The surface we are looking at is almost entirely helical, with exposed tyrosines and a methionine set among charged and polar side chains. It belongs to a phage integrase N-terminal SAM-like domain-containing protein from Peribacillus, and our binder is a nanobody.

Here is the target: MLIKDLLKEFSFDLQIKNYSKRTIESYKYNIDQLIMFLDKQHEISDIEDVSSLHIKRFVQYQLEIGNKSNYINTIIKSVRAFYGYLVSEE

And here is the starting design: QVQLVESGGGSVQAGGSLRLSCAASGSISNFYQMGWFRQAPGKEREGVAALMVVTGNAYYADSVKGRFTVSLDNAKNTVYLQMNSLKPEDTALYYCAAATILPPSPFQQSRFAYWGQGTQVTVSA

This is the structural model for those sequences.
């Protein structure tokens, strides 16, 4: 399954749960960054190919490009929410 | 060395439409994000629309949502900004920009390494 298609499904799930438009766009943008990183750095587009090590590398990348811990924590929150959704949907 | 060249600016009456183009002079394979910024006289430059190059997902400033559409033609290495229902407050110099690292928000200007020279859009009442 393509991660970008799963992001669309997750975004719809957040709408059903009555998240604000601003919050949904923030989550979408943060997961979109993960998708871009996986594509550009690892040539990964399918969720089945993503490991916990790739997520660690993504967090390391965010540090390397100079992002601050508060921002990185919001990305981690978004990634955890995305994976929680994926687990619940199998 | 990639250069960004904007075109399509001009003068239009309120309610009109314009389409801006931004051609990249080389490969955009290293770009994470391309987008449009604008600067009105006496104001700070602000983000307008941005597009993630691989996913095609677009992000818009609140002031332009529903009126502007950003798109990318990968074959031509060209990003477009379709501007509909133009208002006098849209009058500005419009810049194309690209980021080779992920910006923490769609419009954080400091993360955009490539900038065009700008194209003027003027909307009369």
């Amino acid at each position: 399954m393509l991660i970008k298609d799963l992001l669309k499904e997750f975004s719809f799930d957040l709408q059903i749960k009555n998240y604000s438009k601003r919050t949904i766009e923030s989550y979408k943008y943060n997961i979109d960054q993960l998708i871009m990183f996986l594509d550009k750095q690892h040539e990964i587009s399918d969720i089945e190919d993503v490991s916990s090590l790739h997520i660690k590398r993504f967090v390391q990348y965010q540090l390397e490009i100079g992002n601050k811990s508060n921002y990185i924590n919001t990305i981690i929150k978004s990634v955890r929410a995305f994976y929680g959704y994926l687990v619940s949907e199998e | 060395q990639v250069q960004l060249v904007e075109s399509g600016g001009g003068s239009v009456q309120a309610g009109g439409s314009l389409r801006l183009s931004c051609a990249a002079s080389g490969s955009i394979s290293n770009f994470y994000q391309m987008g449009w910024f604008r600067q009105a006289p006496g104001k700070e430059r602000e983000g307008v629309a941005a597009l993630m190059v691989v996913t095609g997902n677009a992000y818009y400033a609140d002031s332009v949502k529903g009126r502007f559409t950003v798109s990318l033609d990968n074959a031509k290495n060209t990003v477009y900004l379709q501007m509909n229902s133009l208002k006098p407050e849209d009058t500005a110099l419009y810049y194309c920009a690209a980021a080779t690292i992920l910006p923490p928000s769609p419009f954080q200007q400091s993360r955009f390494a490539y900038w065009g020279q700008g194209t003027q859009v003027t909307v009369s009442a």

All structures and effects come from computation, not from experiment. Residues are numbered sequentially along each chain, without an antibody numbering scheme.

At the start, the nanobody's CDR1 loop meets target Lys40 and Gln41, CDR2 covers target Asp32 and Met36, and CDR3 reaches from target Tyr29 to Ile65 and Tyr71. Each variant is built on, and compared with, the best design so far.

## Variant 1: N30S, P104S, S105P

Nanobody Asn30 has no stable contact. In CDR3, Pro104 rests on target Tyr71 and hydrogen-bonds to it through the backbone, while the Ser105 backbone bonds to target Tyr29.

Together, the mutations are predicted to boost binding, and we carry all three forward. Ser104 now hydrogen-bonds to target Gln33 and Asn67 while staying against Tyr71; Ser30 and Pro105 only graze the target. The new bonds may help, but we cannot credit any single mutation.

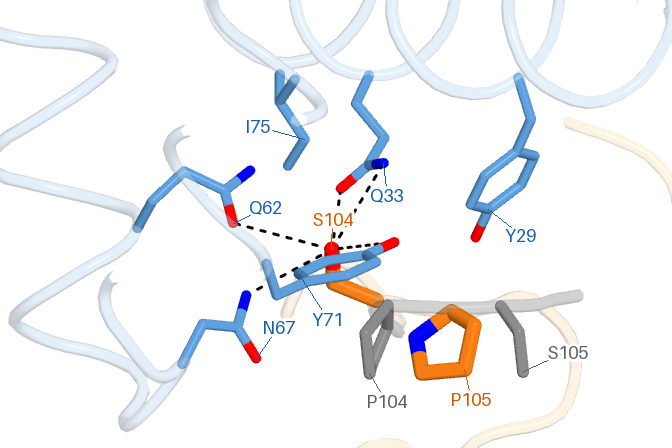
P104S and S105P, with old side chains gray, new ones orange, and target residues including Gln33, Asn67 and Tyr71 blue. In every panel, a dashed line is a polar contact in that particular model; the discussion ignores those that don't recur across predictions.

## Variant 2: N57M, Y59R, I101M

In CDR2, Asn57 and Tyr59 both hydrogen-bond to target Asp32; in CDR3, Ile101 leans on target Ile65. Replacing them gives a predicted loss. Met101 keeps its contact, but neither Met57 nor Arg59 bonds to Asp32, which probably leaves that carboxylate short of partners. Salt bridges to target Arg22 and Glu25 also disappear.

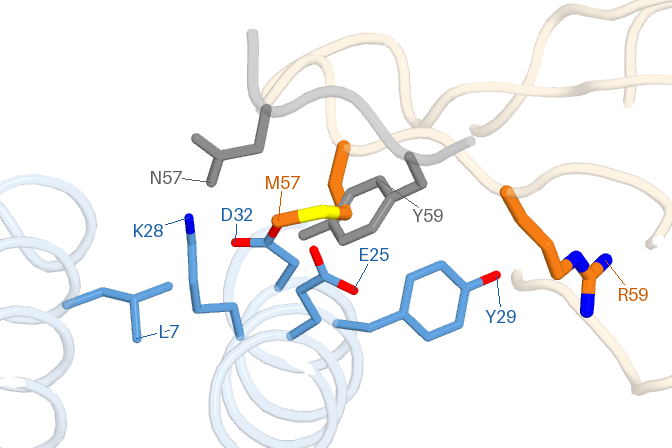
N57M and Y59R beside target Lys28, Tyr29 and Asp32.

## Variant 3: Y59F

Nanobody Tyr59 lies against target Glu25 and Tyr29 and bonds to Asp32. Removing just its hydroxyl is predicted to diminish binding. Phenylalanine keeps only the Tyr29 contact, suggesting that the hydroxyl's bond to Asp32 matters.

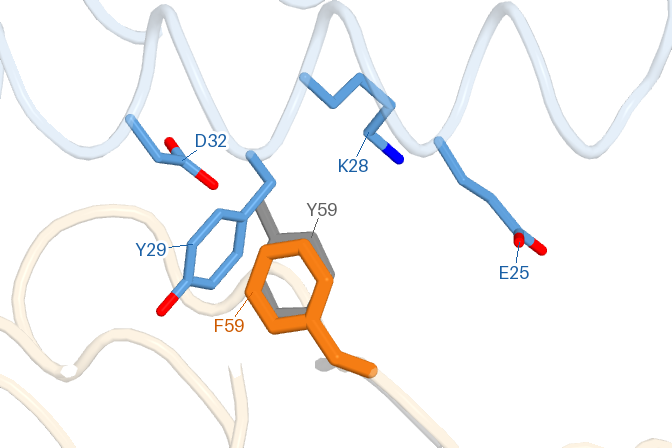
Y59F with target Glu25, Tyr29 and Asp32.

## Variant 4: T55Y

Thr55, in CDR2, also hydrogen-bonds to target Asp32, and it nestles against Ile35. Tyrosine here brings a large predicted loss. It touches target Lys4 and Asp32 but gives up the bond and the Ile35 contact, probably being too long to put its hydroxyl where threonine does.

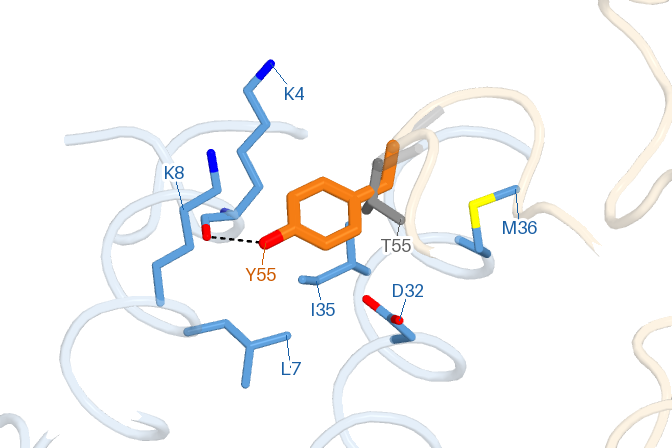
T55Y among target Lys4, Asp32 and Ile35.

## Variant 5: S30E, F31W, M52Y

Ser30 and Phe31 of CDR1 brush target Lys40, while Met52 of CDR2 sits among target Tyr29, Asp32, Gln33 and Met36. This combination is predicted to diminish binding sharply. Glu30 and Trp31 remain peripheral, and Tyr52 retains only Asp32 and Met36. A rigid ring may fit less well than flexible methionine, though that change is not isolated.

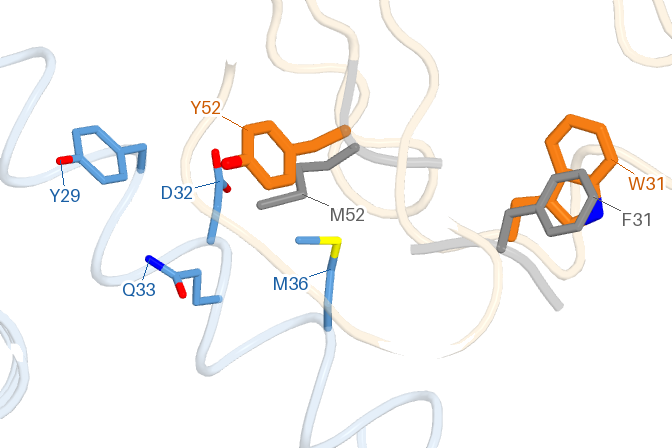
M52Y and F31W with target Tyr29, Asp32, Gln33 and Met36.

## Variant 6: R111M

Arg111, in CDR3, lies along target Ile65 and hydrogen-bonds to its backbone. With methionine, the predicted loss is large. Met111 only skims target Ile65 and Asn67, and nanobody Ile101 loses its hold on Ile65 too. Arginine's hydrogen bonding, which methionine cannot reproduce, likely anchors this edge.

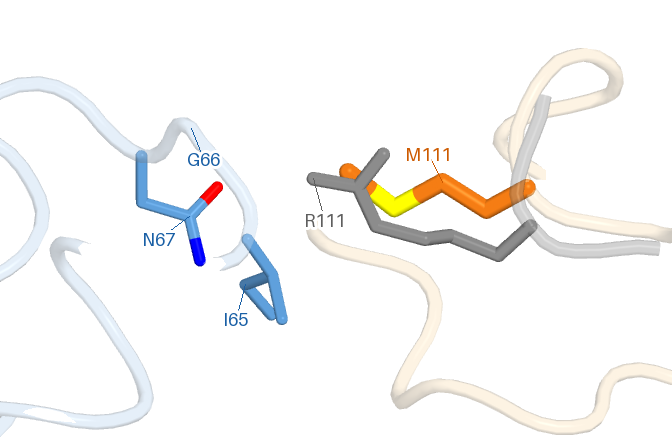
R111M near target Ile65, Gly66 and Asn67.

## Variant 7: S30W, N57K, S104T

Nanobody Ser30 grazes target Lys40, Asn57 contacts target Lys28 and Asp32, and Ser104 bonds to target Gln33 and Asn67. Changing all three gives a large predicted loss. The nanobody cannot be placed reliably on the target, so we have no contacts to explain it.

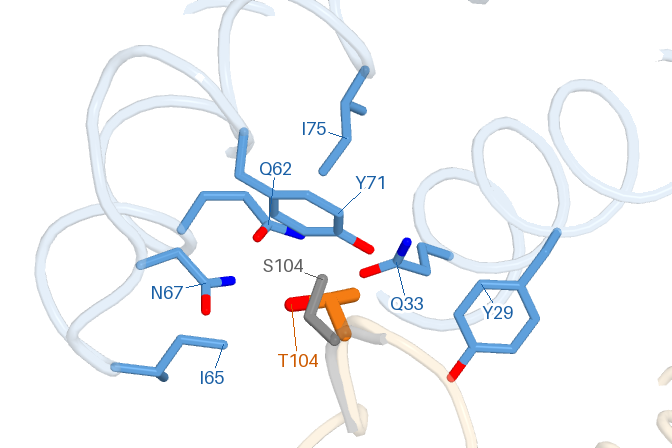
S104T, laid onto the earlier design's pose, near target Gln33, Asn67 and Tyr71.

## Variant 8: Y32E, Y59L, L102I

Here each loop changes. Nanobody Tyr32 covers target Met36 and Lys40 and bonds to Gln41; Tyr59 bonds to target Asp32; Leu102 meets target Gln33, Met36 and Tyr61. The set is predicted to diminish binding greatly. Both tyrosines' hydrogen bonds vanish, and Ile102 trades target Tyr61 for Tyr29. Any of these could contribute.

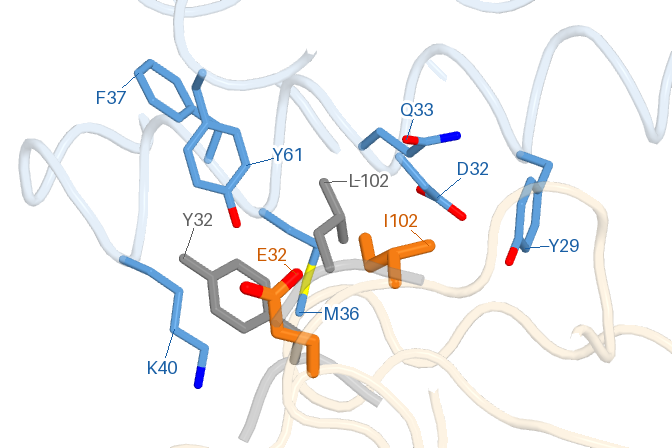
L102I and Y32E with target Gln33, Met36, Lys40 and Tyr61.

## Variant 9: L102I, P105L, P106L

Within CDR3, Leu102 holds target Tyr61 by packing and a backbone bond, Pro105 skims target Tyr29 and Tyr71, and Pro106 rests on Tyr29. We get a large predicted loss. Ile102 keeps only target Gln33, and nanobody Ser104 loses its bond to that residue. Removing two prolines and adding a branch near the backbone may reshape the loop.

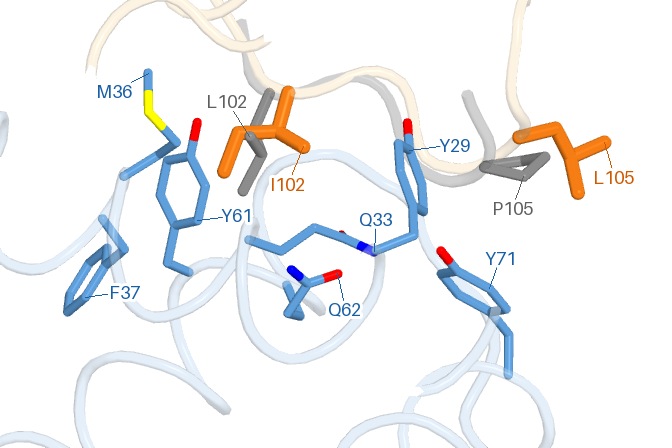
L102I and P105L with target Tyr29, Gln33, Tyr61 and Tyr71.

## Variant 10: S30F, V54P, P105A

Val54, in CDR2, sits against target Met36 and Asp39, while nanobody Ser30 and Pro105 make only glancing contacts. These mutations are predicted to diminish binding severely. No dependable model of the complex emerges, so distortion of CDR2 by proline is only a guess.

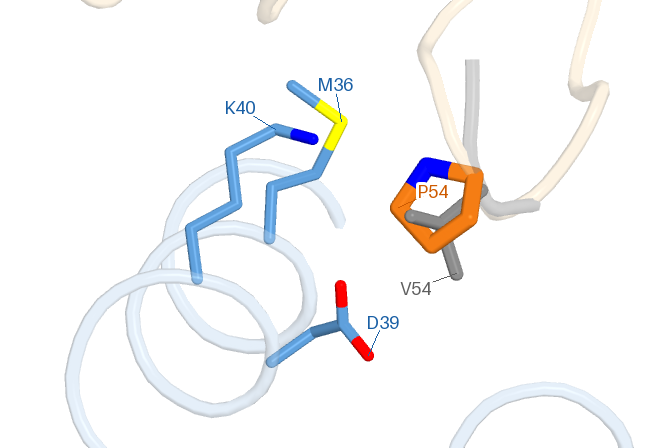
V54P near target Met36, Asp39 and Lys40.

## Variant 11: I101L

Nanobody Ile101 leans on target Ile65. Its isomer leucine leaves predicted binding about the same, and we keep isoleucine. Leu101 lightly touches target Tyr61 and Ile65, and nanobody Ser104 loses its bond to target Asn67. A looser hydrophobic fit seems tolerable here.

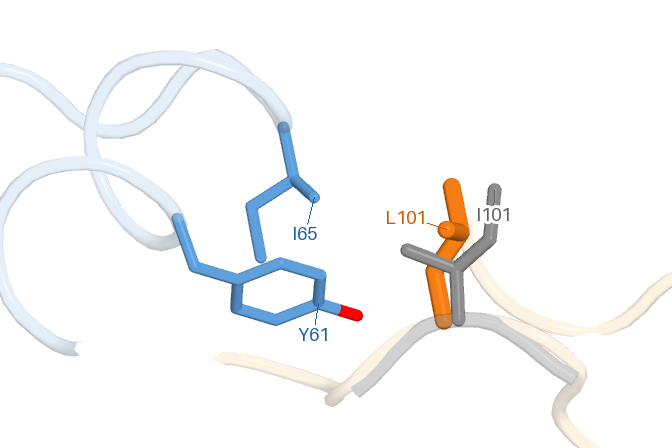
I101L beside target Tyr61 and Ile65.

## Variant 12: V54S

Nanobody Val54 presents a hydrophobic side chain to target Met36 and Asp39. Serine yields a predicted gain, making this the best design so far. It keeps both contacts and adds a hydrogen bond to Asp39, the likely benefit, since valine offers a carboxylate no polar partner.

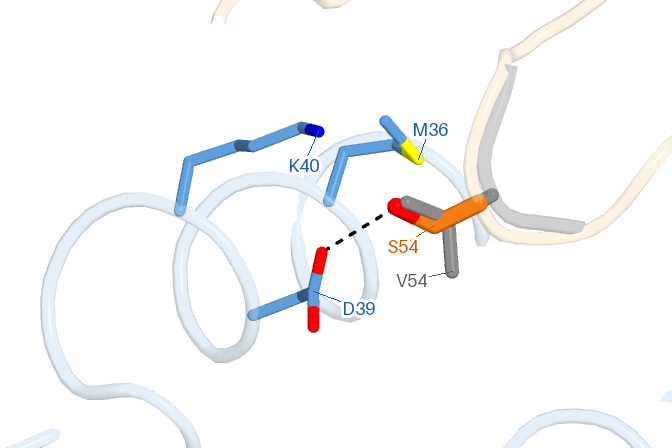
V54S beside target Met36, Asp39 and Lys40.

## Variant 13: I101G

Now nanobody Ile101 gives up the whole side chain that meets target Ile65. The result is a predicted loss. Gly101 makes no lasting contact, and nanobody Arg111 loses a bond to target Asn67. Since leucine is tolerated, hydrophobic bulk appears to matter more than exact shape.

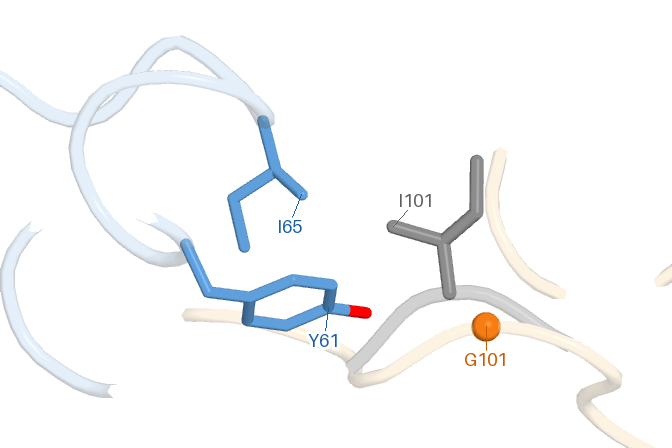
I101G beside target Tyr61 and Ile65.

## Variant 14: N57S

Nanobody Asn57 fits against target Lys28 and Asp32 and bonds to the latter. Shortening it to serine is predicted to diminish binding. The hydrogen bond survives but the packing does not, so this position apparently needs reach as well as a donor.

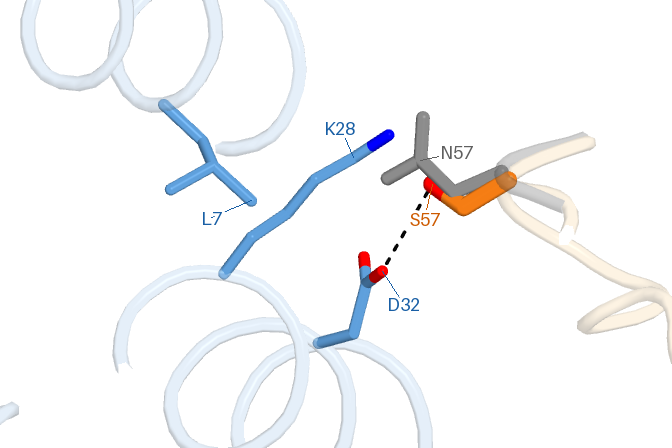
N57S with target Leu7, Lys28 and Asp32.

## Variant 15: R111H

In the best design so far, Arg111 bonds to both target Asn67 and the Ile65 backbone. Histidine produces a large predicted loss. It makes neither bond and scarcely reaches Ile65. Taken with methionine, this suggests a need for both length and hydrogen-bond donors.

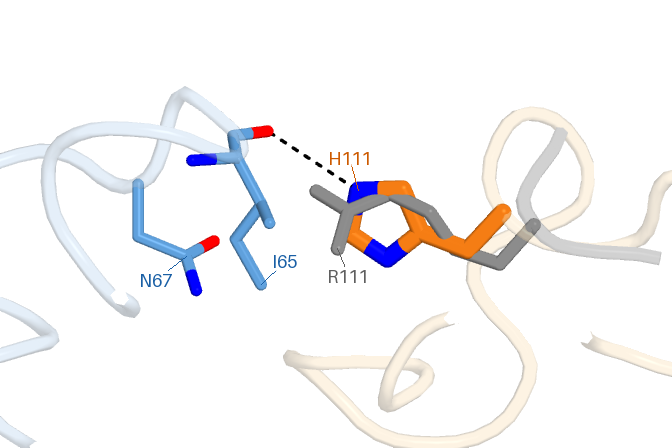
R111H near target Ile65 and Asn67.

## Variant 16: S54T, P103V, S104P

Nanobody Ser54 bonds to target Asp39, the Pro103 backbone to target Tyr29, and Ser104 to target Gln33 and Asn67. Predicted binding is essentially unchanged, and the mutations are not kept. Thr54 and Val103 preserve their predecessors' bonds. Pro104 settles against target Asn67 and Tyr71, with a backbone bond to Tyr71 that may offset serine's lost bonds.

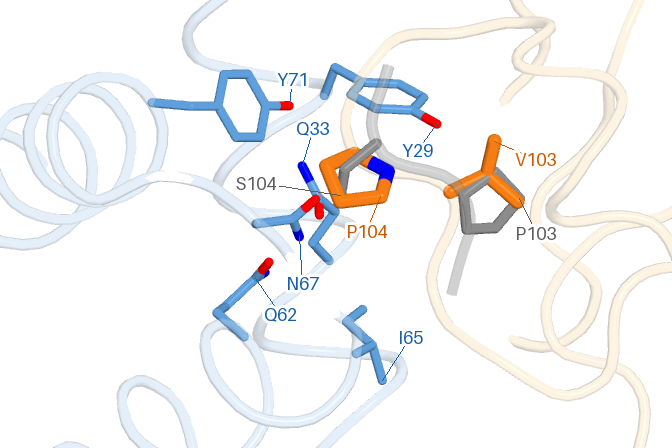
S104P and P103V with target Tyr29, Gln33, Asn67 and Tyr71.

## Variant 17: S54L, A58T, I101G

Nanobody Ser54 bonds to target Asp39, Ala58 has no stable contact, and Ile101 meets target Ile65. This set gives a predicted loss. Leu54 stays in contact without the bond, Thr58 adds no contact, and Gly101 leaves Ile65. CDR1 also loses bonds to target Lys40 and Gln41. I101G, unfavorable alone, could explain much of this.

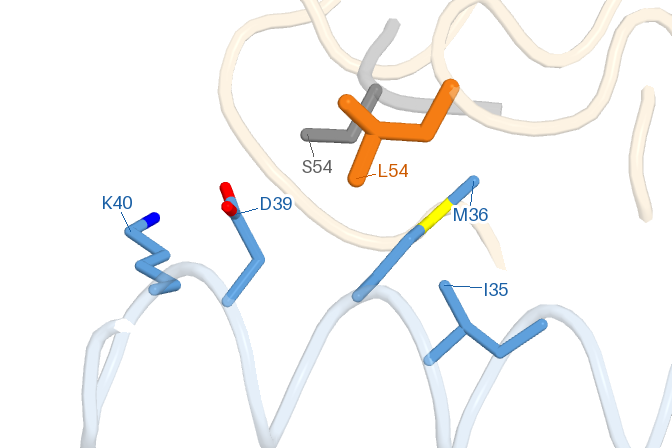
S54L with target Ile35, Met36, Asp39 and Lys40.

## Variant 18: S104D

Nanobody Ser104 rests on target Tyr71 while bonding to Gln33 and Asn67. Aspartate is predicted to diminish binding strongly. Both bonds go, only faint contacts remain at this position, and packing loosens elsewhere. Unlike serine or proline, aspartate brings a charge, which is probably costly to bury among neutral residues.

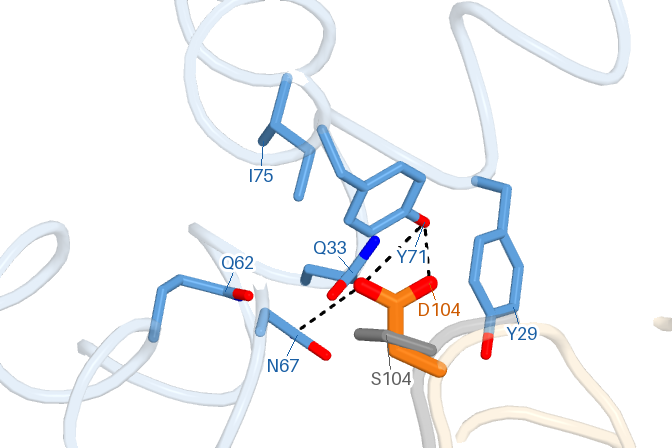
S104D among target Tyr29, Gln33, Asn67 and Tyr71.

## Variant 19: V53I, S54L, A113P

In CDR2, Val53 brushes target Met36 and Lys40, and Ser54 bonds to target Asp39; Ala113 in CDR3 has no regular partner. The predicted loss is large. Leu54 again lacks the Asp39 bond, and all three loops shed a contact. Ile53 and Pro113 do not engage the target, so any effect of theirs is presumably through loop shape.

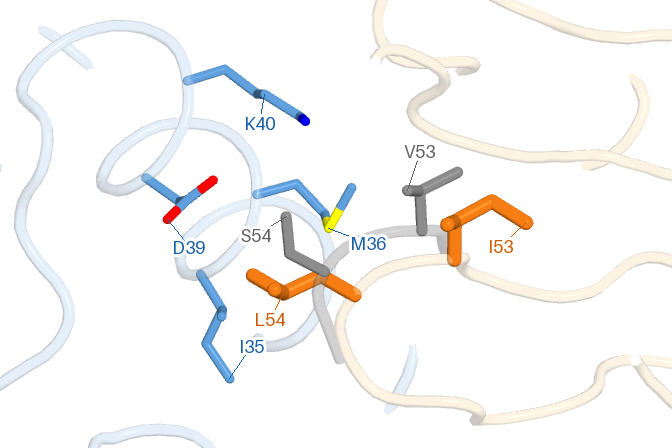
S54L and V53I with target Met36, Asp39 and Lys40.

## What this target wants

The best design overall is variant 12, which carries N30S, V54S, P104S and S105P and shows a predicted gain over the start.

Here is its sequence: QVQLVESGGGSVQAGGSLRLSCAASGSISSFYQMGWFRQAPGKEREGVAALMVSTGNAYYADSVKGRFTVSLDNAKNTVYLQMNSLKPEDTALYYCAAATILPSPPFQQSRFAYWGQGTQVTVSA

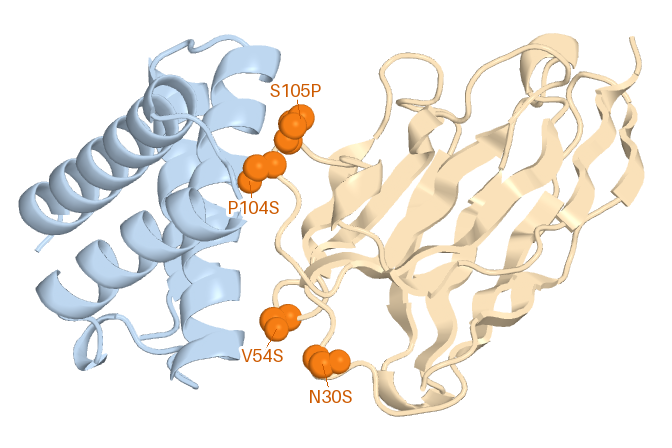
The final complex, with the target pale blue, the nanobody pale orange, and side chains that differ from the start as orange spheres.

The predictions favor well-fitted hydrogen-bond donors facing the target's aspartates: nanobody Thr55, Asn57 and Tyr59 around target Asp32, and a small hydroxyl side chain at position 54 for target Asp39. They favor arginine at nanobody position 111 and isoleucine or leucine at 101, both against target Ile65. Position 104, beside target Tyr71, suits serine, or proline in the combination tried.

They also favor keeping nanobody Tyr32 and Met52 over target Met36, and Leu102 against target Tyr61, although that evidence comes only from combined mutations. What they argue against in the nanobody is a bulky ring at 55, a shorter side chain at 57, losing the hydroxyl at 59, glycine at 101, a negative charge at 104, and giving up arginine's bonds at 111.